# Reworking a minibinder against a Knr4/Smi1-like protein

The target is a Knr4/Smi1-like domain-containing protein from Burkholderiales.

Target sequence, possibly a single domain: MTIQLPTVYRAFIDTNGLFEGFAVLSGEERYVILWGEDEVATANSEMDVDVYAPGFVAFAGNGGGEIYAFDAVGAVFMLPMIGMEPEAAIKVADDFLELARGFQRAVSSGK

Starting minibinder, 67 residues: PLTEEEAEELLKIIEPVFEELIEKDLFIEVRDVYIKAQNKIKIPELRKKLRRLFIKAMRKINKKLKQ

Here is the predicted structure of the unmutated complex.
């Protein structure tokens, strides 16, 4: 199976580096830990994503028991790692750019 | 936040801890241990190693749940 990642995801990382922090979308705050592109293939293989949630490619985690994944058209879903199945997917964003627009910068001390 | 040496020592023991918890079907505790370790380890490369160990643990958990 060939894992395909959206061009905008790769471009974001190339430009900004990896992100870890909160994303706020539609009034909902979600923690996001982006994985590097070099990690994605290994992580998907180790989680057997193509077995438990076919059609998804995981690319980030939330620091707990959930991961974020692209579907076939690049929409972003959240999936549980325990009991992973397509029916448990929760849509988070229409694409990576929408997700990234929600990324919150670290709070400045403002001294 | 752990020093590099302390974090490396934690990583050595965390895989056996995950294995013991999984054997006892204490799956929520695996997640809790991972979250606590992630909060203590700030060095990016060591956080990546921790993530790999947690993913392997979750794979084992999912296999048990499918039985």
């Amino acid at each position: 199976m060939t894992i395909q990642l959206p061009t905008v995801y790769r471009a974001f990382i190339d430009t900004n580096g990896l992100f870890e922090g909160f994303a706020v979308l539609s009034g909902e705050e979600r923690y996001v830990i982006l994985w590097g592109e070099d990690e994605v293939a290994t992580a998907n293989s180790e989680m057997d994503v193509d077995v438990y949630a076919p059609g998804f490619v995981a690319f980030a985690g939330n620091g707990g028991g959930e991961i974020y994944a692209f579907d076939a058209v690049g929409a972003v879903f959240m999936l549980p790692m325990i009991g992973m199945e397509p029916e448990a997917a929760i849509k988070v964003a229409d694409d990576f750019l929408e997700l990234a627009r929600g990324f919150q910068r670290a709070v400045s001390s403002g001294k | 936040p752990l020093t590099e040496e302390e974090a490396e020592e934690l990583l050595k023991i965390i895989e056996p801890v995950f294995e013991e918890l999984i054997e006892k079907d204490l799956f929520i505790e695996v997640r809790d241990v991972y979250i606590k370790a992630q909060n203590k380890i700030k060095i990016p490369e060591l956080r990546k190693k921790l993530r790999r160990l947690f993913i392997k643990a979750m794979r084992k958990i999912n296999k048990k749940l499918k039985q």

All structures and binding outcomes here come from computation, not measurement.

The target's site combines an acidic stretch (Asp38, Glu39, Glu46, Asp48), nonpolar and aromatic side chains (Trp35, Met47, Tyr52, Met81, Ile82) and a glycine loop (Gly63 to Gly65). The binder lays its third helix along the acidic and nonpolar surfaces, while its second helix meets the glycines.

## Valine in place of Ile35

Valine in place of the binder's Ile35 leaves the prediction about level. Isoleucine rests against target Gly64, whereas the shorter valine only grazes Gly63 and Gly64, suggesting that this contact contributes little. Ile35 stays.

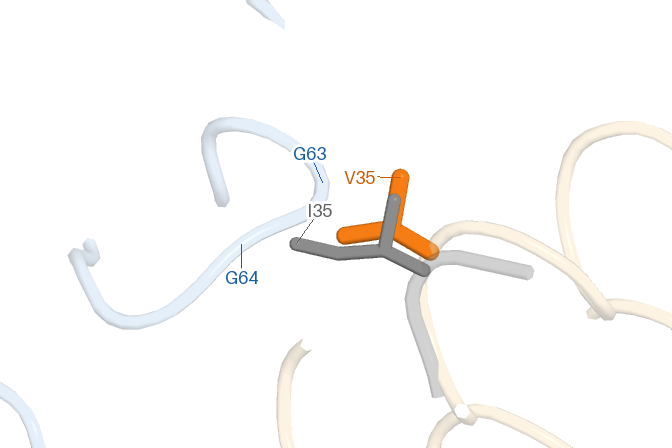
Valine in place of Ile35 near target Gly63 and Gly64, with the old side chain gray, the new one orange and target residues blue. Throughout, dashed lines are the polar contacts of just the one model drawn; a bond that most other predictions lack is treated as absent in the text.

## Arginine in place of Gln38

With arginine in place of Gln38, the modelled interaction is about as strong as before. This second-helix position trades a hydrogen bond to the target's Gly63 backbone for contact with its Ile33, while binder Ile35 and Asn62 lose contacts. Gains and losses may cancel, and Gln38 stays.

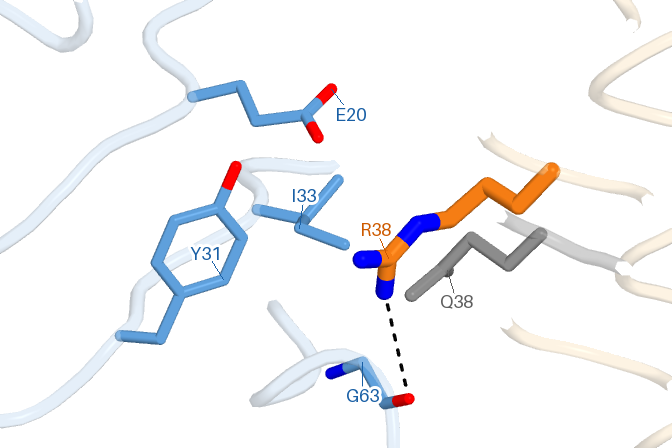
Arginine in place of Gln38, with target Glu20, Tyr31, Ile33 and Gly63.

## Threonine in place of Lys63

Threonine in place of Lys63 makes little predicted difference and is not kept. The third-helix lysine only brushes target Asp48 and Tyr52, and threonine still brushes Tyr52, so there seems little to lose.

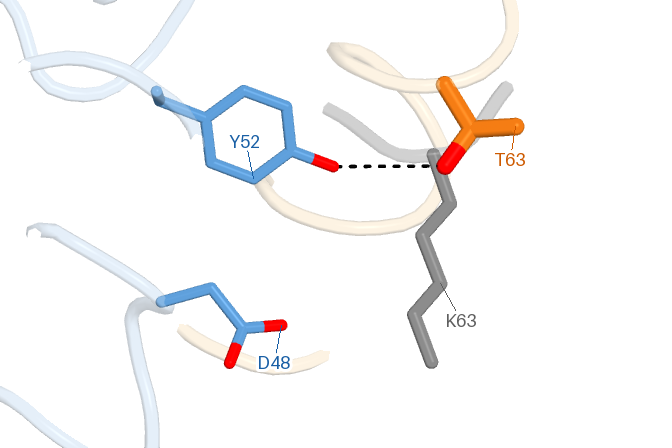
Threonine in place of Lys63, with target Asp48 and Tyr52.

## Arginine in place of Ile55

The modelled interaction gets far stronger with arginine in place of Ile55. From the middle of the third helix, isoleucine touches target Ala43, Glu46 and Met47. Arginine lies against Glu39, Ala43, Met47 and Met81 and forms salt bridges with Glu39 and Glu46.

It probably suits this mixed surface because its hydrocarbon stem preserves nonpolar contact while its positive tip pairs with the acids. This candidate becomes the running best.

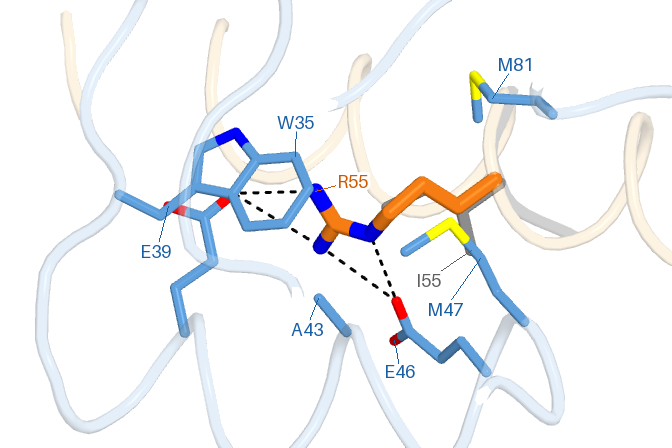
Arginine in place of Ile55, with target Trp35, Glu39, Ala43, Glu46, Met47 and Met81.

## Serine in place of Arg51

Serine in place of Arg51 comes out roughly even in the prediction. Arginine leans on target Trp35 and pairs with Glu39, while serine makes no lasting contact. New backbone hydrogen bonds involving binder Asn62 and Lys63 may compensate. Arg51 stays.

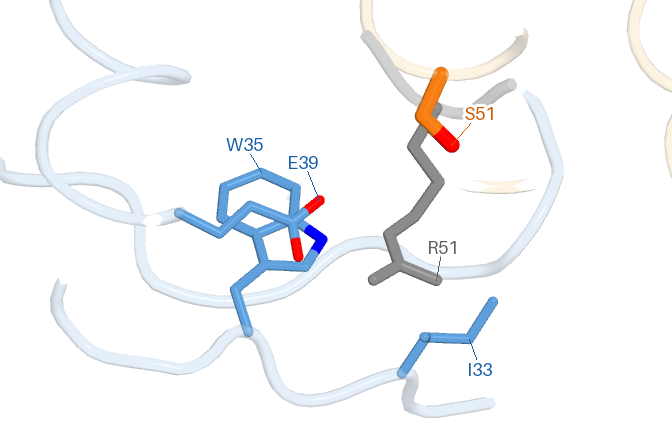
Serine in place of Arg51, with target Ile33, Trp35 and Glu39.

## Asparagine in place of Lys56

Asparagine in place of Lys56 leaves the design about as likely to bind, by the model. The lysine's contact with target Glu46 mostly disappears, perhaps harmlessly because binder Arg52 and Arg55 already engage that acid. Lys56 stays.

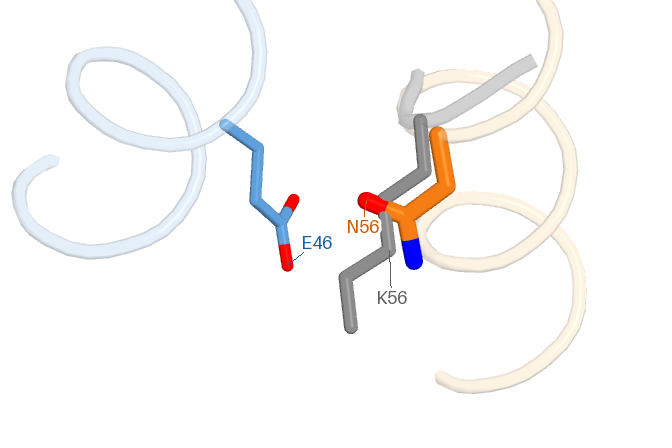
Asparagine in place of Lys56, with target Glu46.

## Arginine in place of Lys66

Arginine in place of Lys66 comes out ahead in the prediction and joins the running best. Both side chains meet target Tyr52 from the end of the third helix, and binder Arg31 gains contact with target Gly65. Arginine's flat guanidinium group may suit the aromatic ring better, though the contacts alone do not settle why.

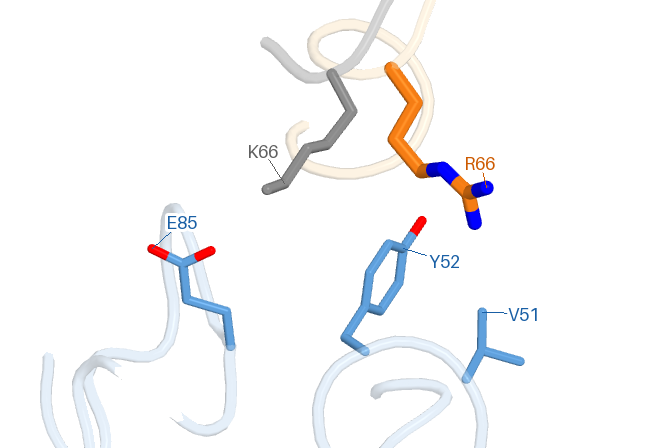
Arginine in place of Lys66, with target Val51, Tyr52 and Glu85.

## Valine in place of Lys48

The prediction holds steady with valine in place of Lys48. Early in the third helix, valine keeps the contact with target Glu39 but gives up the salt bridge to Asp38, which therefore looks dispensable. The running best is unchanged.

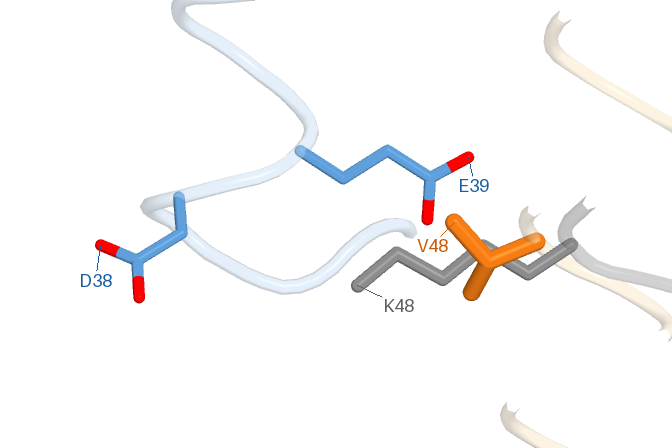
Valine in place of Lys48, with target Asp38 and Glu39.

## Histidine in place of Tyr34, aspartate in place of Arg51, phenylalanine in place of Leu65

With these substitutions together, the modelled interface deteriorates sharply, and none is kept. His34 swaps tyrosine's contact with target Gly64 for a hydrogen bond to the Gly63 backbone. Phe65 settles against target Ile82 and Gly83, where leucine hardly reaches. Asp51 loses hold of target Trp35 and Glu39.

Serine loses those same contacts at little cost, so repulsion between aspartate and target Glu39 is a plausible cause, although this candidate does not isolate it.

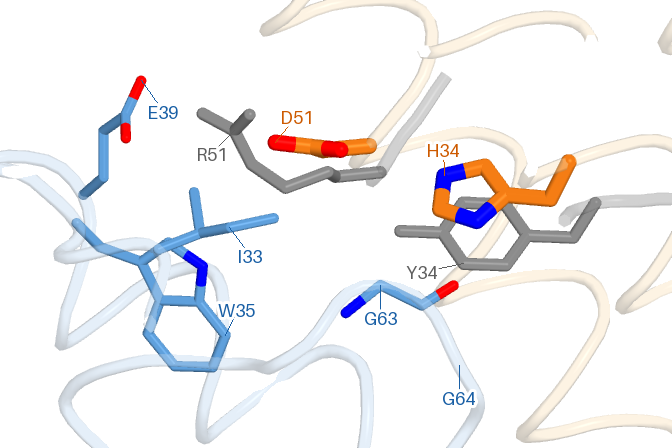
Histidine in place of Tyr34 and aspartate in place of Arg51, with target Ile33, Trp35, Glu39, Gly63 and Gly64.

## Asparagine in place of Thr3, valine in place of Ile22, phenylalanine in place of Tyr34

This combination roughly ties with the running best in the prediction and is set aside. Binder positions 3 and 22 make no stable target contact before or after. The ring at 34 shifts from target Gly64 to Gly63, and its hydroxyl appears unnecessary.

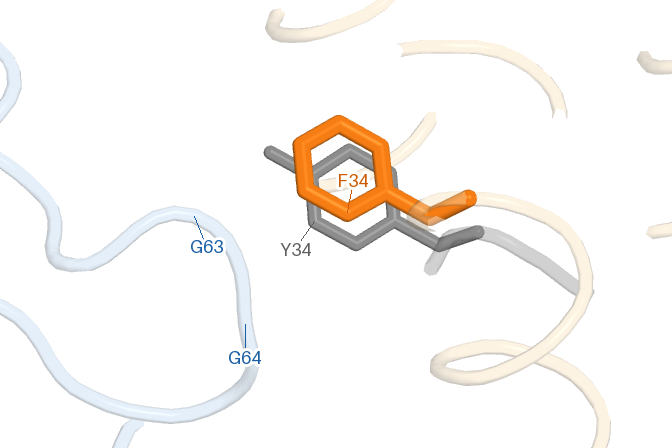
Phenylalanine in place of Tyr34, with target Gly63 and Gly64.

## Lysine in place of Pro16, isoleucine in place of Arg31, phenylalanine in place of Tyr34

This candidate is more likely to bind, by the model, and all its substitutions enter the running best. Where Arg31 touches target Gly65, Ile31 covers Gly64, Gly65 and Ile82. Phe34 adds target Gly63 to tyrosine's contact with Gly64, and binder Phe54 now reaches that same Gly64.

Glycines leave their backbone exposed, so nonpolar side chains may fit closely there. Position 16 stays off the interface, but removing proline could steady the first helix. The credit cannot be assigned to any one substitution.

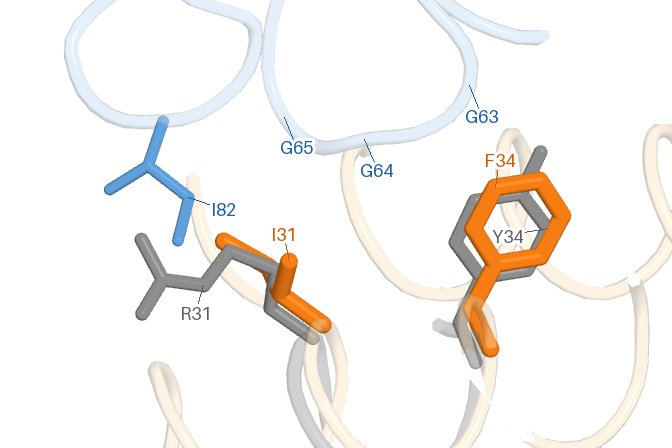
Isoleucine in place of Arg31 and phenylalanine in place of Tyr34, with target Gly63, Gly64, Gly65 and Ile82.

## Serine in place of Ala7

Serine in place of Ala7 scarcely moves the prediction, consistent with a first-helix position where neither residue engages the target. Ala7 stays.

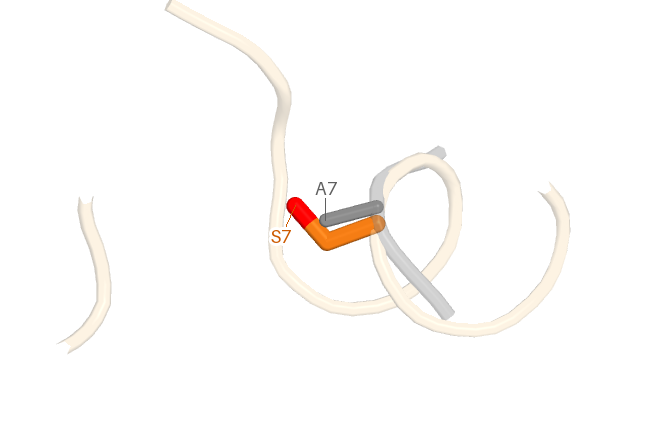
Serine in place of Ala7, with no target residue near enough to draw.

## Glycine in place of Arg52, leucine in place of Phe54, phenylalanine in place of Leu65

The modelled interaction gets weaker with this set, which is dropped. Gly52 forfeits the salt bridge to target Glu46. Leu54 keeps target Met81 but loses Gly64, while Phe65 makes firmer contact with target Gly83. The lost contacts, or glycine's tendency to loosen a helix, could be responsible.

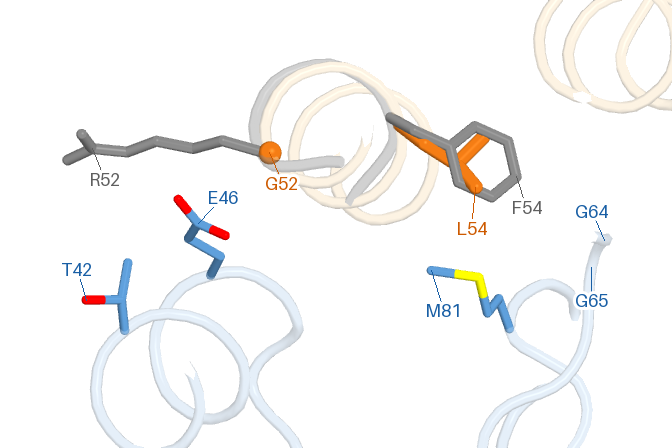
Leucine in place of Phe54 and glycine in place of Arg52, with target Thr42, Glu46, Gly64, Gly65 and Met81.

## Valine in place of Ile31, isoleucine in place of Phe34, proline in place of Arg55

This candidate falls far behind in the prediction and is discarded. It cannot be placed reliably on the target, so its contacts are unknown. Proline removes the side chain that pairs with target Glu39 and Glu46 and probably distorts the third helix, while the smaller residues at 31 and 34 may also fit the glycine loop poorly.

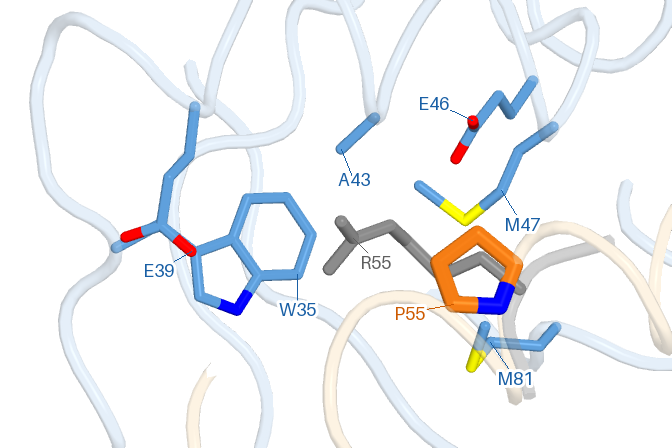
Proline in place of Arg55, with target Trp35, Glu39, Ala43, Glu46, Met47 and Met81.

## Glutamine in place of Phe54

Glutamine in place of Phe54 makes the design less likely to bind, by the model. Contact with target Met81 survives, but that with Gly64 goes, and binder Ile31 and Phe34 also lose glycine-loop contacts. In this setting, the ring may help position its neighbors. The running best keeps Phe54.

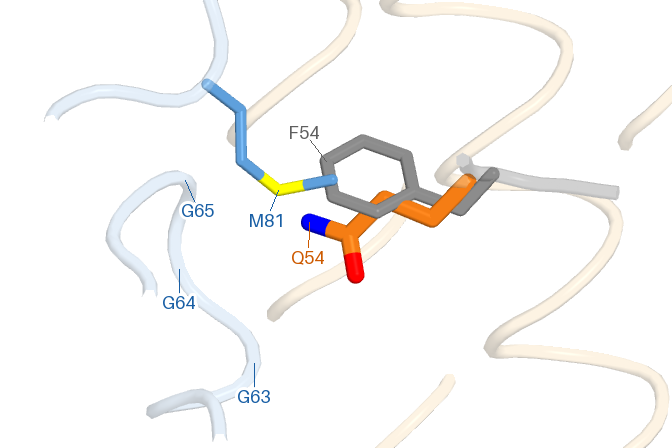
Glutamine in place of Phe54, with target Gly63, Gly64, Gly65 and Met81.

## Valine in place of Ile35, revisited

On the current running best, valine in place of Ile35 again leaves the modelled interaction about the same. Contact with target Gly64 fades to a light touch on Gly63 and Gly64, apparently at little cost. Ile35 stays.

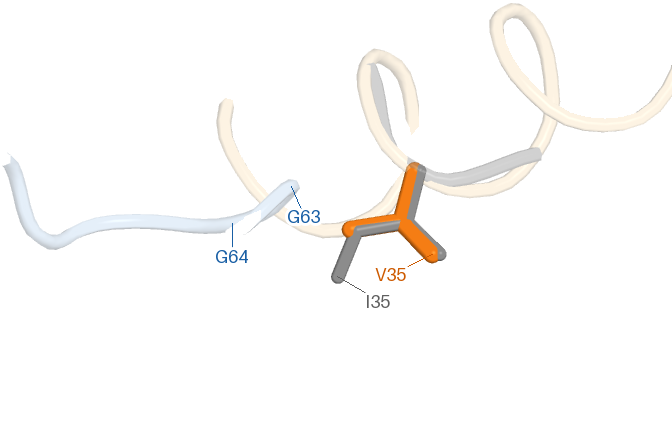
Valine in place of Ile35, with target Gly63 and Gly64.

## Valine in place of Lys48, glutamine in place of Phe54, glycine in place of Arg59

Together these substitutions improve the modelled interface, and all are carried forward. Val48 loses the salt bridge to target Asp38 but still meets Glu39. Gln54 keeps target Met81 and this time hydrogen-bonds to the Gly64 backbone. Gly59 gives up the salt bridge to target Asp48 and only skims the surface. Elsewhere, binder Arg55 adds packing against target Glu46, and the backbone of binder Lys63 hydrogen-bonds to target Tyr52.

Tried singly, Val48 is neutral and Gln54 unfavorable in the prediction, so context seems to matter. Removing the bulky Arg59 may let the helix settle where glutamine can make its hydrogen bond, but Gly59 is never tested alone.

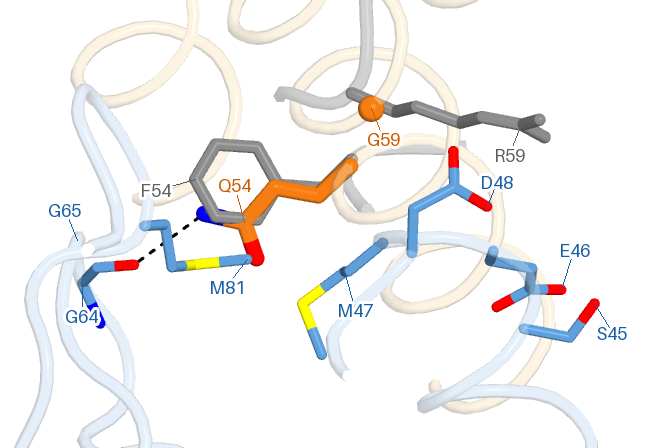
Glycine in place of Arg59 and glutamine in place of Phe54, with target Ser45, Glu46, Met47, Asp48, Gly64, Gly65 and Met81.

## The resulting design

That last candidate is the overall best, far ahead of the start in the prediction and with a confidently modelled interface. Its new residues are Lys16, Ile31, Phe34, Val48, Gln54, Arg55, Gly59 and Arg66.

Final sequence: PLTEEEAEELLKIIEKVFEELIEKDLFIEVIDVFIKAQNKIKIPELRVKLRRLQRKAMGKINKKLRQ

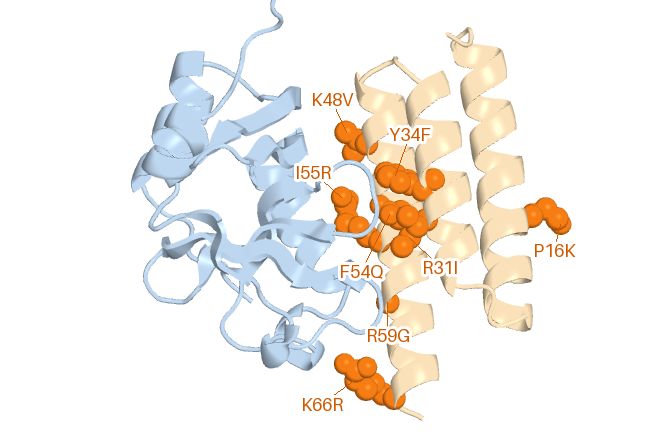
The final complex, with the target pale blue, the binder pale orange and side chains that differ from the start as orange spheres.

## What this target wants

Most clearly, the predictions favor arginine at binder position 55, crossing target Ala43 and Met47 and pairing with Glu39 and Glu46. They also favor arginine at 66, against target Tyr52. Between these, binder Met58 and Ile61 provide nonpolar contact around target Ile82, and binder Asn62 hydrogen-bonds to the nearby backbone, although alternatives to these residues are untested.

At the glycine loop, nonpolar Ile31 and Phe34 are favored as part of a set with Lys16. Binder position 54 depends on context: phenylalanine beats glutamine as a lone change, while glutamine works alongside Val48 and Gly59, where it bonds to the target backbone.

Not every salt bridge matters to predicted binding, as those from binder positions 48, 51 and 59 can each be lost in some setting. The features to avoid, all inferred from combined substitutions, are an acid at 51 near target Glu39, proline at 55, and trimming Arg52 and Phe54 together.